A nanobody against muconolactone D-isomerase

A tryptophan, preceded by a tyrosine and a proline, marks this site on muconolactone D-isomerase from an unclassified Rhodanobacter. The three consecutive rings offer a largely nonpolar surface, with hydrogen-bonding groups along its edges.

Target sequence, possibly a single domain: MNFLLNIIVRMQDVDASTKCALMKQEHIAAREHIANGQLRHIWRTPAQSGNWSIWDVDSTTELHEIVSGLPLYPWMTVTVHPLAAHPLMPHVKEAGLSGSDT

Starting nanobody, 125 residues: QVQLVESGGGSVQAGGSLRLSCVASGDISNLHILGWFRQAPGKEREGVAALFLKSKSTYYADSVKGRFTVSLDNAKNTVYLQMNSLKPEDTALYYCAAVVIKPSSGGIKATLIYWGQGTQVTVSA

The two are predicted to dock like this:
């Protein structure tokens, strides 16, 4: 199932060293989700602290568990947009497929 | 309200070990992060180690990796910091901190950070 997320991050009550540590852990978690194919796309929101991302996960419950477990979750405002298949894109290939996996 | 009580601080020679404890009590149902911070005289407060309770992942500052271990006893709501191979530069006031998320009207999270009073760690050469 595909979900479009908007994430806004507000860490105004967090000191600089703690913020740096949290960002490192957030990037580690995000890289793991990229590697397993769950986090398919992520973009910075221009001139804002936050991002837009596309997640491919099995359920709304799984999405909730993943997002609520992210290091920055306490400081996130998350908006979720479920996405359905569109007739103009009837065949969607997963990113990162190799010839040996087919 | 969340209450945090640290214990286990003291004086030790370089190369020694200490274990800090932090007992969390009160309204802890929405506890997301438990962490240890330290502040040496004339320095900014820095994060030392943390537990991310949902993901069960851990954070360590580069200066303490391989020497310090953070752990949780769920039955006692107690977070520990095991400090091994202590160095004089580890001398600081060590604080326990808790990050709590509570629901607010309007669908926006309210994030609160609670601090303990700290426990002194002194490492002599």

Every structure and effect described here is a prediction, and none rests on a binding measurement. Residues are numbered sequentially along each chain, without an antibody numbering scheme.

In the starting model, the target's Y73, P74 and W75 meet the binder's H32 and I33 from CDR1 and V99, I101, K109 and T111 from CDR3. The CDR2 residues F52, T58 and Y59 gather around the target helix bearing A21, L22 and Q25, while the framework residues R45 and D62 form salt bridges with the target's D15 and K24. Each round mutates the parent, meaning the best binder so far.

Round 1. V99F+I113E is strongly disfavored by the calculation. In the parent, V99 of CDR3 rests against the target's P74 and W75, and I113 just grazes W75. The variant cannot be placed on the target with confidence, so its contacts are unknown. Phenylalanine may overfill the valine's space, or glutamate may bring an unwelcome charge beside the indole.

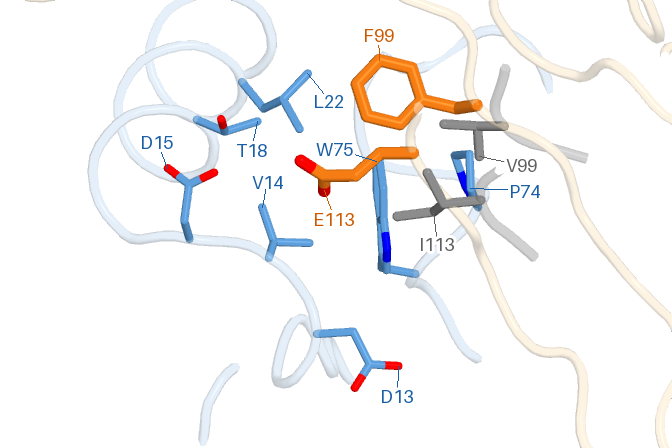
V99F+I113E near the target's D13, P74 and W75, with old side chains in gray, new ones in orange and target residues in blue. In every panel, a dashed line is a polar contact in that particular model; only those that persist from model to model count as bonds in the text.

Round 2. T58Q+Y59W ranks worse than the parent. Both mutations lie in CDR2, where T58 makes a backbone hydrogen bond with the target's Q25 and Y59 lies against A21 and Q25. No reliable complex emerges. A backbone bond can survive a change of side chain, but two larger neighbors may disturb the fit against the helix.

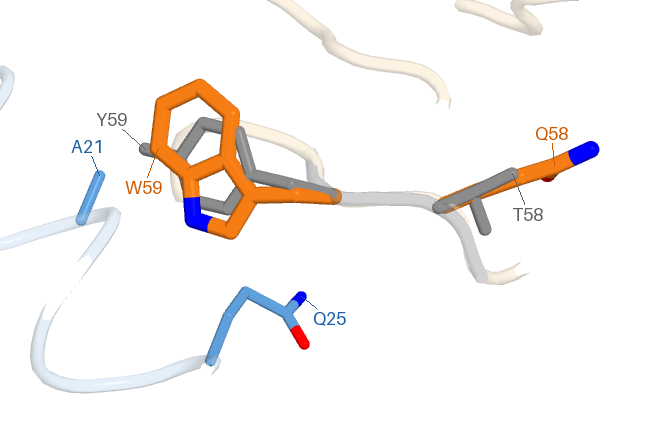
T58Q+Y59W beside the target's A21 and Q25.

Round 3. With V99L+I101R, predicted affinity is much lower. V99 and I101 flank the target's P74, the first also reaching W75 and the second Y73. Leucine lengthens one hydrophobic side chain, and arginine replaces the other with a long, charged one. Either could spoil close packing on the rings, and the variant's position is uncertain.

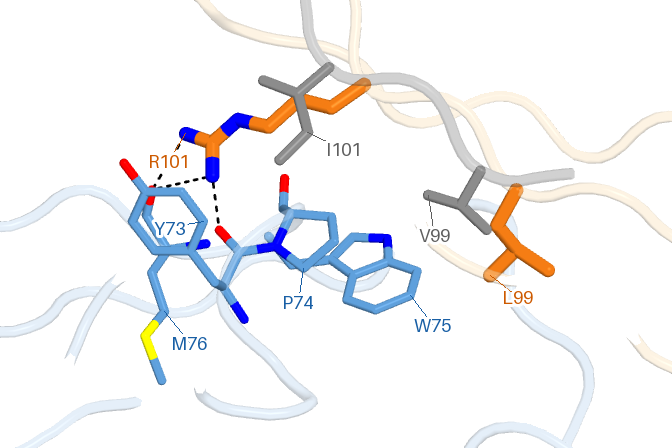
V99L+I101R with the target's Y73, P74, W75 and M76.

Round 4. The modelled interface deteriorates sharply with F52W+V99M. F52 of CDR2 spans the target's L22, Q25 and P71, linking the helix to a nearby loop. Both replacements are hydrophobic but larger, and no dependable binding geometry remains. Greasy character alone seems insufficient, although the loss cannot be assigned to one position.

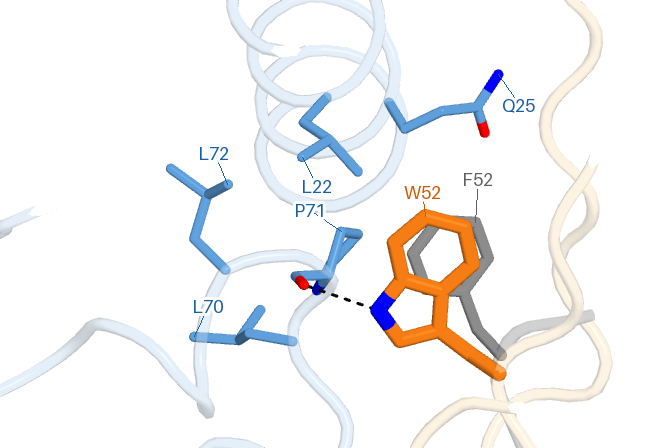
F52W among the target's L22, Q25 and P71.

Round 5. T111S+I113L is disfavored by the calculation. T111 of CDR3 hydrogen-bonds to the backbone of the target's P74 and leans on P74 and W75. Serine keeps the hydroxyl but lacks the methyl group, while leucine reshapes the side chain that brushes W75. The complex is not confidently modelled, perhaps because some nonpolar contact is lost.

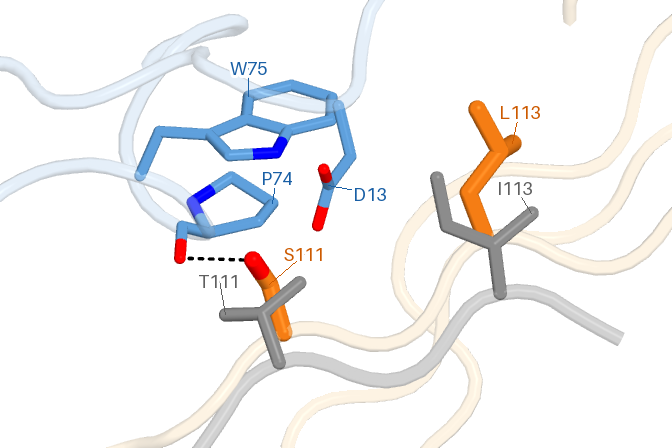
T111S+I113L near the target's D13, P74 and W75.

Round 6. H32F+K56G ranks better and becomes the parent. H32 of CDR1 touches the target's Y73 and P74, and F32 keeps both contacts while extending to G69 and P71. A nonpolar ring plausibly suits this proline-rich surface better than imidazole does. Position 56 in CDR2 has no persistent contact before or after, though glycine could contribute by altering the loop.

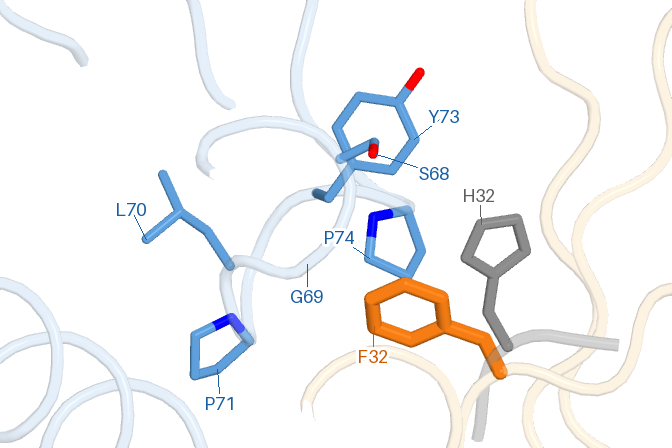
H32F with the target's G69, P71, Y73 and P74.

Round 7. Predicted affinity is higher with S105G+I113Y, and both mutations are carried forward. Where I113 only skims the target's V14 and W75, Y113 lies against D13 and W75 and hydrogen-bonds to the latter. Tyrosine's ring and hydroxyl seem well matched to an indole, which offers both a flat face and a polar group. Position 105 in CDR3 makes no lasting contact, so its share is unclear. The gain comes even though the binder's F32 loses touch with G69 and its R45 loses the salt bridge to D15.

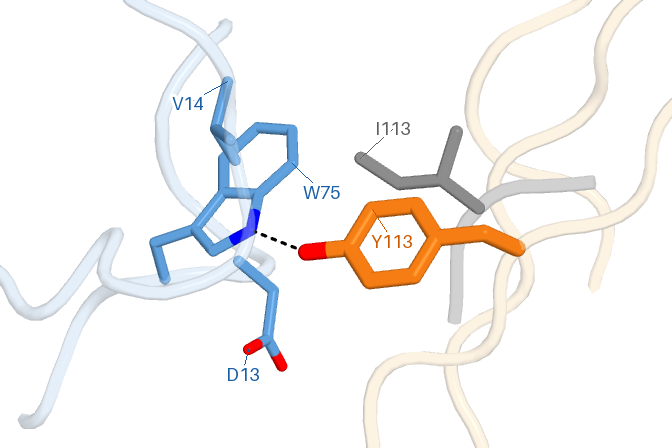
I113Y beside the target's D13, V14 and W75.

Round 8. F52M+I101Y ranks far below the parent. Methionine replaces the rigid ring that sits on the target's L22, Q25 and P71 with a flexible chain, and tyrosine adds bulk where I101 meets Y73 and P74. The calculation settles on no trustworthy arrangement. Together with round 4, this hints that shape matters at position 52, but each test includes a second mutation.

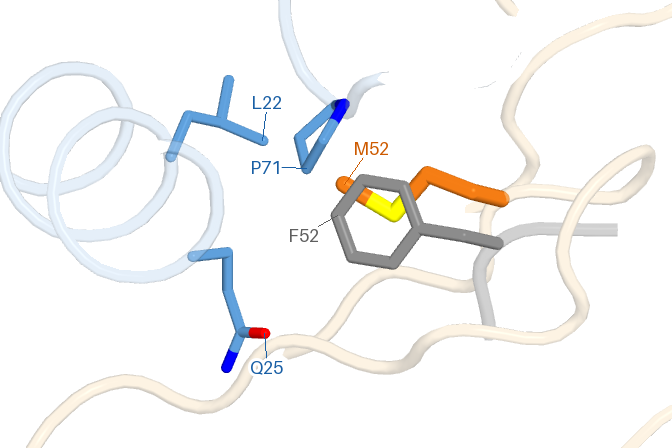
F52M among the target's L22, Q25 and P71.

Round 9. Y59N+I101G makes the modelled interface deteriorate severely. Asparagine cannot cover the target's A21 and Q25 as broadly as tyrosine, and glycine removes the side chain that contacts Y73 and P74. Stripping packing surface from two parts of the site at once probably explains why no credible complex is found.

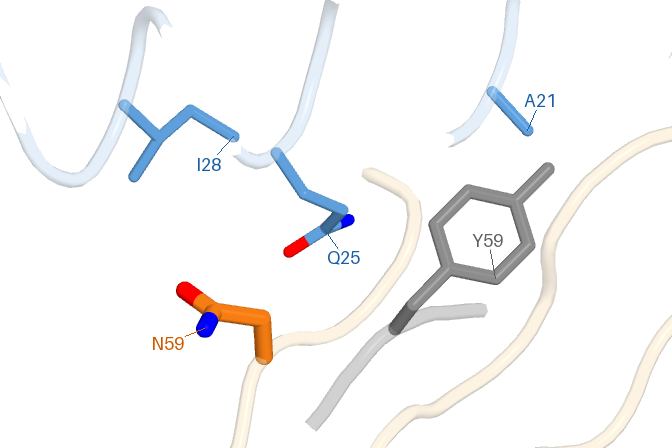
Y59N near the target's A21, Q25 and I28.

Round 10. The calculation strongly disfavors F32L+T111Y. The parent's F32 lies across the target's P71, Y73 and P74, and T111 sits against P74, bonded to its backbone. Leucine gives up the flat aromatic face, while tyrosine may be too large so near the target's main chain. The variant's own orientation is unresolved.

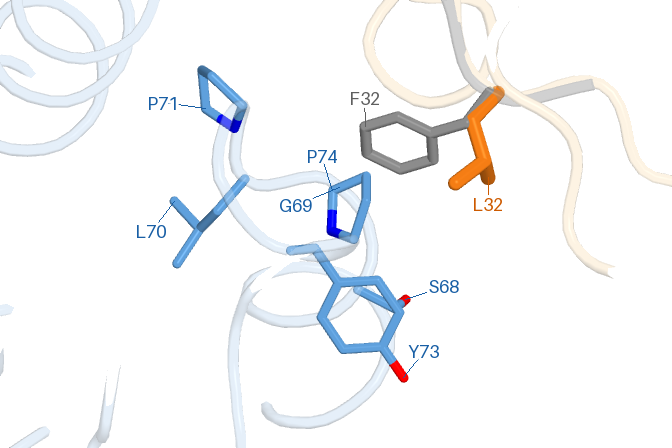
F32L with the target's P71, Y73 and P74, the variant superimposed on the earlier design's pose.

Round 11. For F32H+Y59L, predicted affinity is far lower. The pair restores the original histidine opposite the target's P71, Y73 and P74 and removes the ring from A21 and Q25, leaving no convincing complex. Because histidine is compatible with the starting interface, Y59L may bear part of the blame, although the background has since changed.

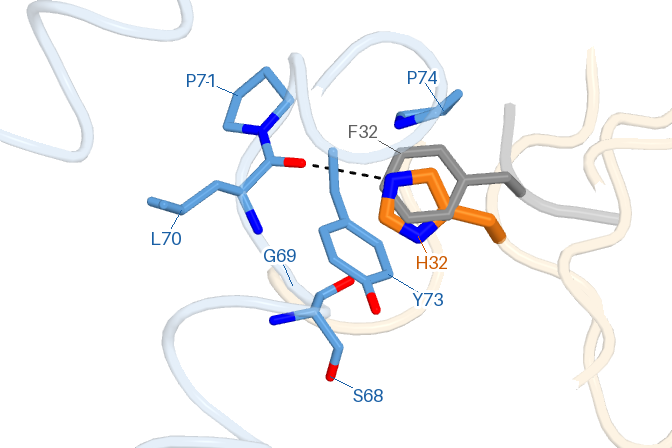
F32H near the target's P71, Y73 and P74.

Round 12. F52D+Y113L ranks much worse. Aspartate puts a charge where F52 contacts the target's nonpolar L22 and P71, a setting likely to compensate poorly for lost water. Leucine cannot reproduce the hydrogen bond between Y113 and the target's W75. With both rings gone, the binder has no well-defined placement.

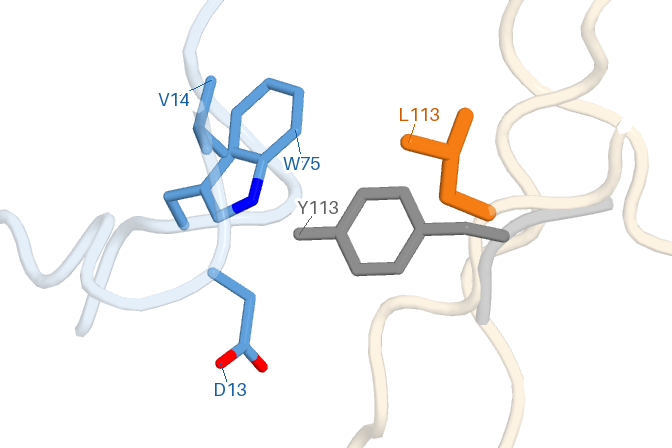
Y113L beside the target's D13, V14 and W75, the variant overlaid on the earlier design's pose.

Round 13. The modelled interface deteriorates markedly with I33K+Y59Q. I33 of CDR1 supplies hydrophobic contact with the target's W75, and Y59 covers A21 and Q25. Lysine can pair with an indole in a suitable geometry, but here its charge may be costly to bury, and glutamine lacks tyrosine's broad face. No reliable model is available to test either idea.

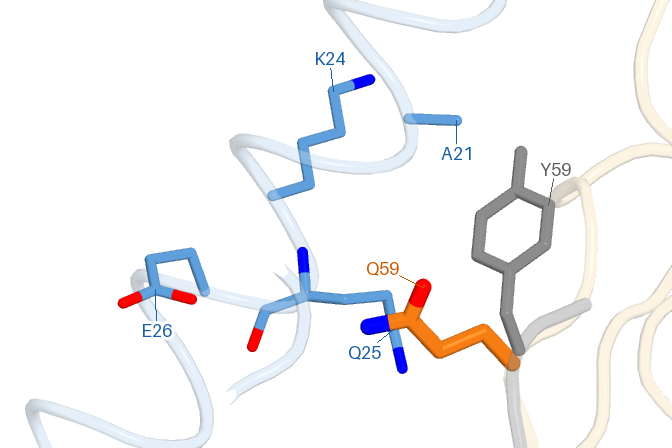
Y59Q near the target's A21, K24 and Q25, the variant overlaid on the earlier design's pose.

Round 14. F32D+S55N is heavily disfavored by the calculation. S55 of CDR2 makes only glancing contact with the target's G69, whereas F32 covers P71, Y73 and P74. The variant's binding mode is uncertain. A small carboxylate facing those three rings is the likelier cause, though asparagine is not tested alone.

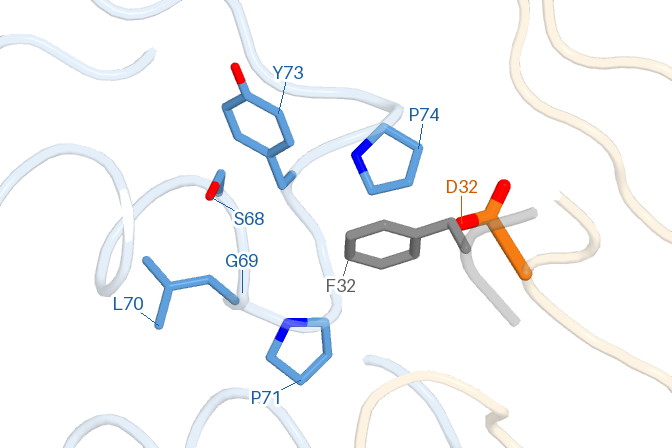
F32D with the target's G69, P71, Y73 and P74.

Round 15. With A110E+T111P the modelled interface improves, and the pair passes into the parent. T111 contacts the target's P74 and hydrogen-bonds to its backbone; P111 gives up that bond but rests on both P74 and W75. Compact nonpolar contact may therefore matter more here than a hydroxyl, consistent with the serine and tyrosine variants, and proline may also stiffen CDR3. Neither A110 nor E110 holds a steady contact, so the model does not reveal what glutamate contributes.

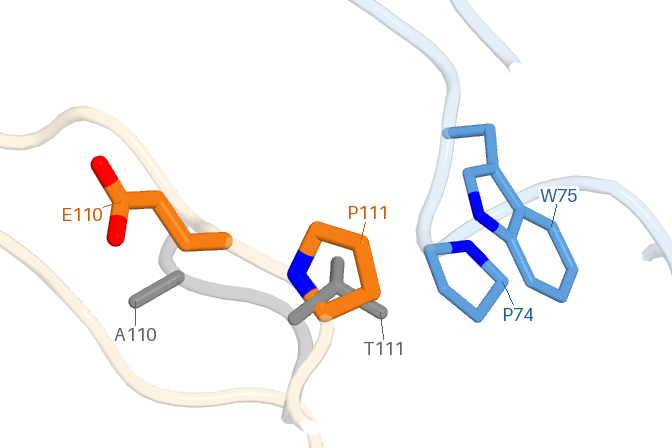
A110E+T111P beside the target's P74 and W75.

Round 16. Predicted affinity is much lower for F32A+Y113H. Alanine removes the ring that covers the target's P71, Y73 and P74. Histidine can form hydrogen bonds but is shorter than tyrosine and may not reach W75 in the same way. The complex cannot be modelled with confidence, and the parent is retained.

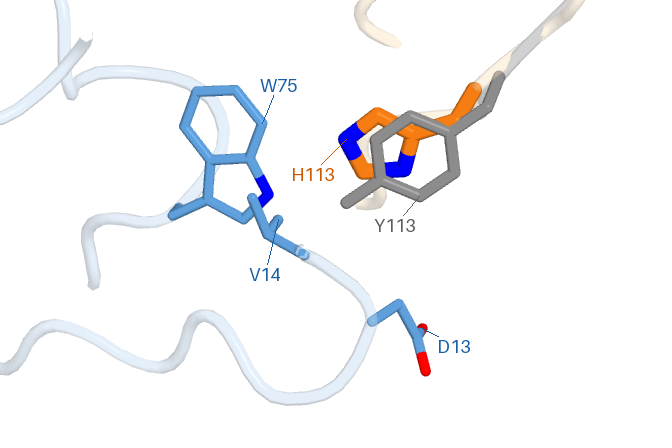
Y113H near the target's D13, V14 and W75.

The best design is that of round 15, carrying H32F+K56G+S105G+A110E+T111P+I113Y. It ranks far better than the start and has a confidently predicted interface.

Final sequence: QVQLVESGGGSVQAGGSLRLSCVASGDISNLFILGWFRQAPGKEREGVAALFLKSGSTYYADSVKGRFTVSLDNAKNTVYLQMNSLKPEDTALYYCAAVVIKPSGGGIKEPLYYWGQGTQVTVSA

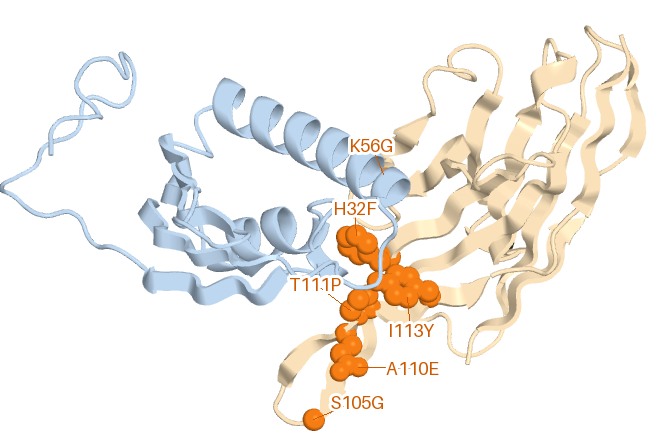
The final complex, with the target in pale blue, the binder in pale orange and side chains that differ from the start as orange spheres.

The predictions favor a binder that surrounds the target's Y73, P74 and W75 with closely fitted, mostly nonpolar side chains. These include phenylalanine at 32, which also reaches P71, branched aliphatic residues at 33, 99 and 101, and compact proline at 111. Polar contacts complete the patch: the binder's Y113 both packs against and hydrogen-bonds to W75, and its K109 bonds to the backbone of Y73 and M76.

On the CDR2 side, the favored design keeps F52 across the target's L22, Q25 and P71, Y59 on A21 and Q25, and the backbone bond between T58 and Q25. Its unmutated K54 forms a salt bridge with the target's E65 and a hydrogen bond with S68.

Since all mutations come in pairs, preferences at single positions remain inferences. With that reservation, the predictions argue against charges in the hydrophobic contacts, extra bulk at 52, 99, 101 or 111, and exchanging the favored rings at 32, 52, 59 and 113 for smaller or more flexible side chains.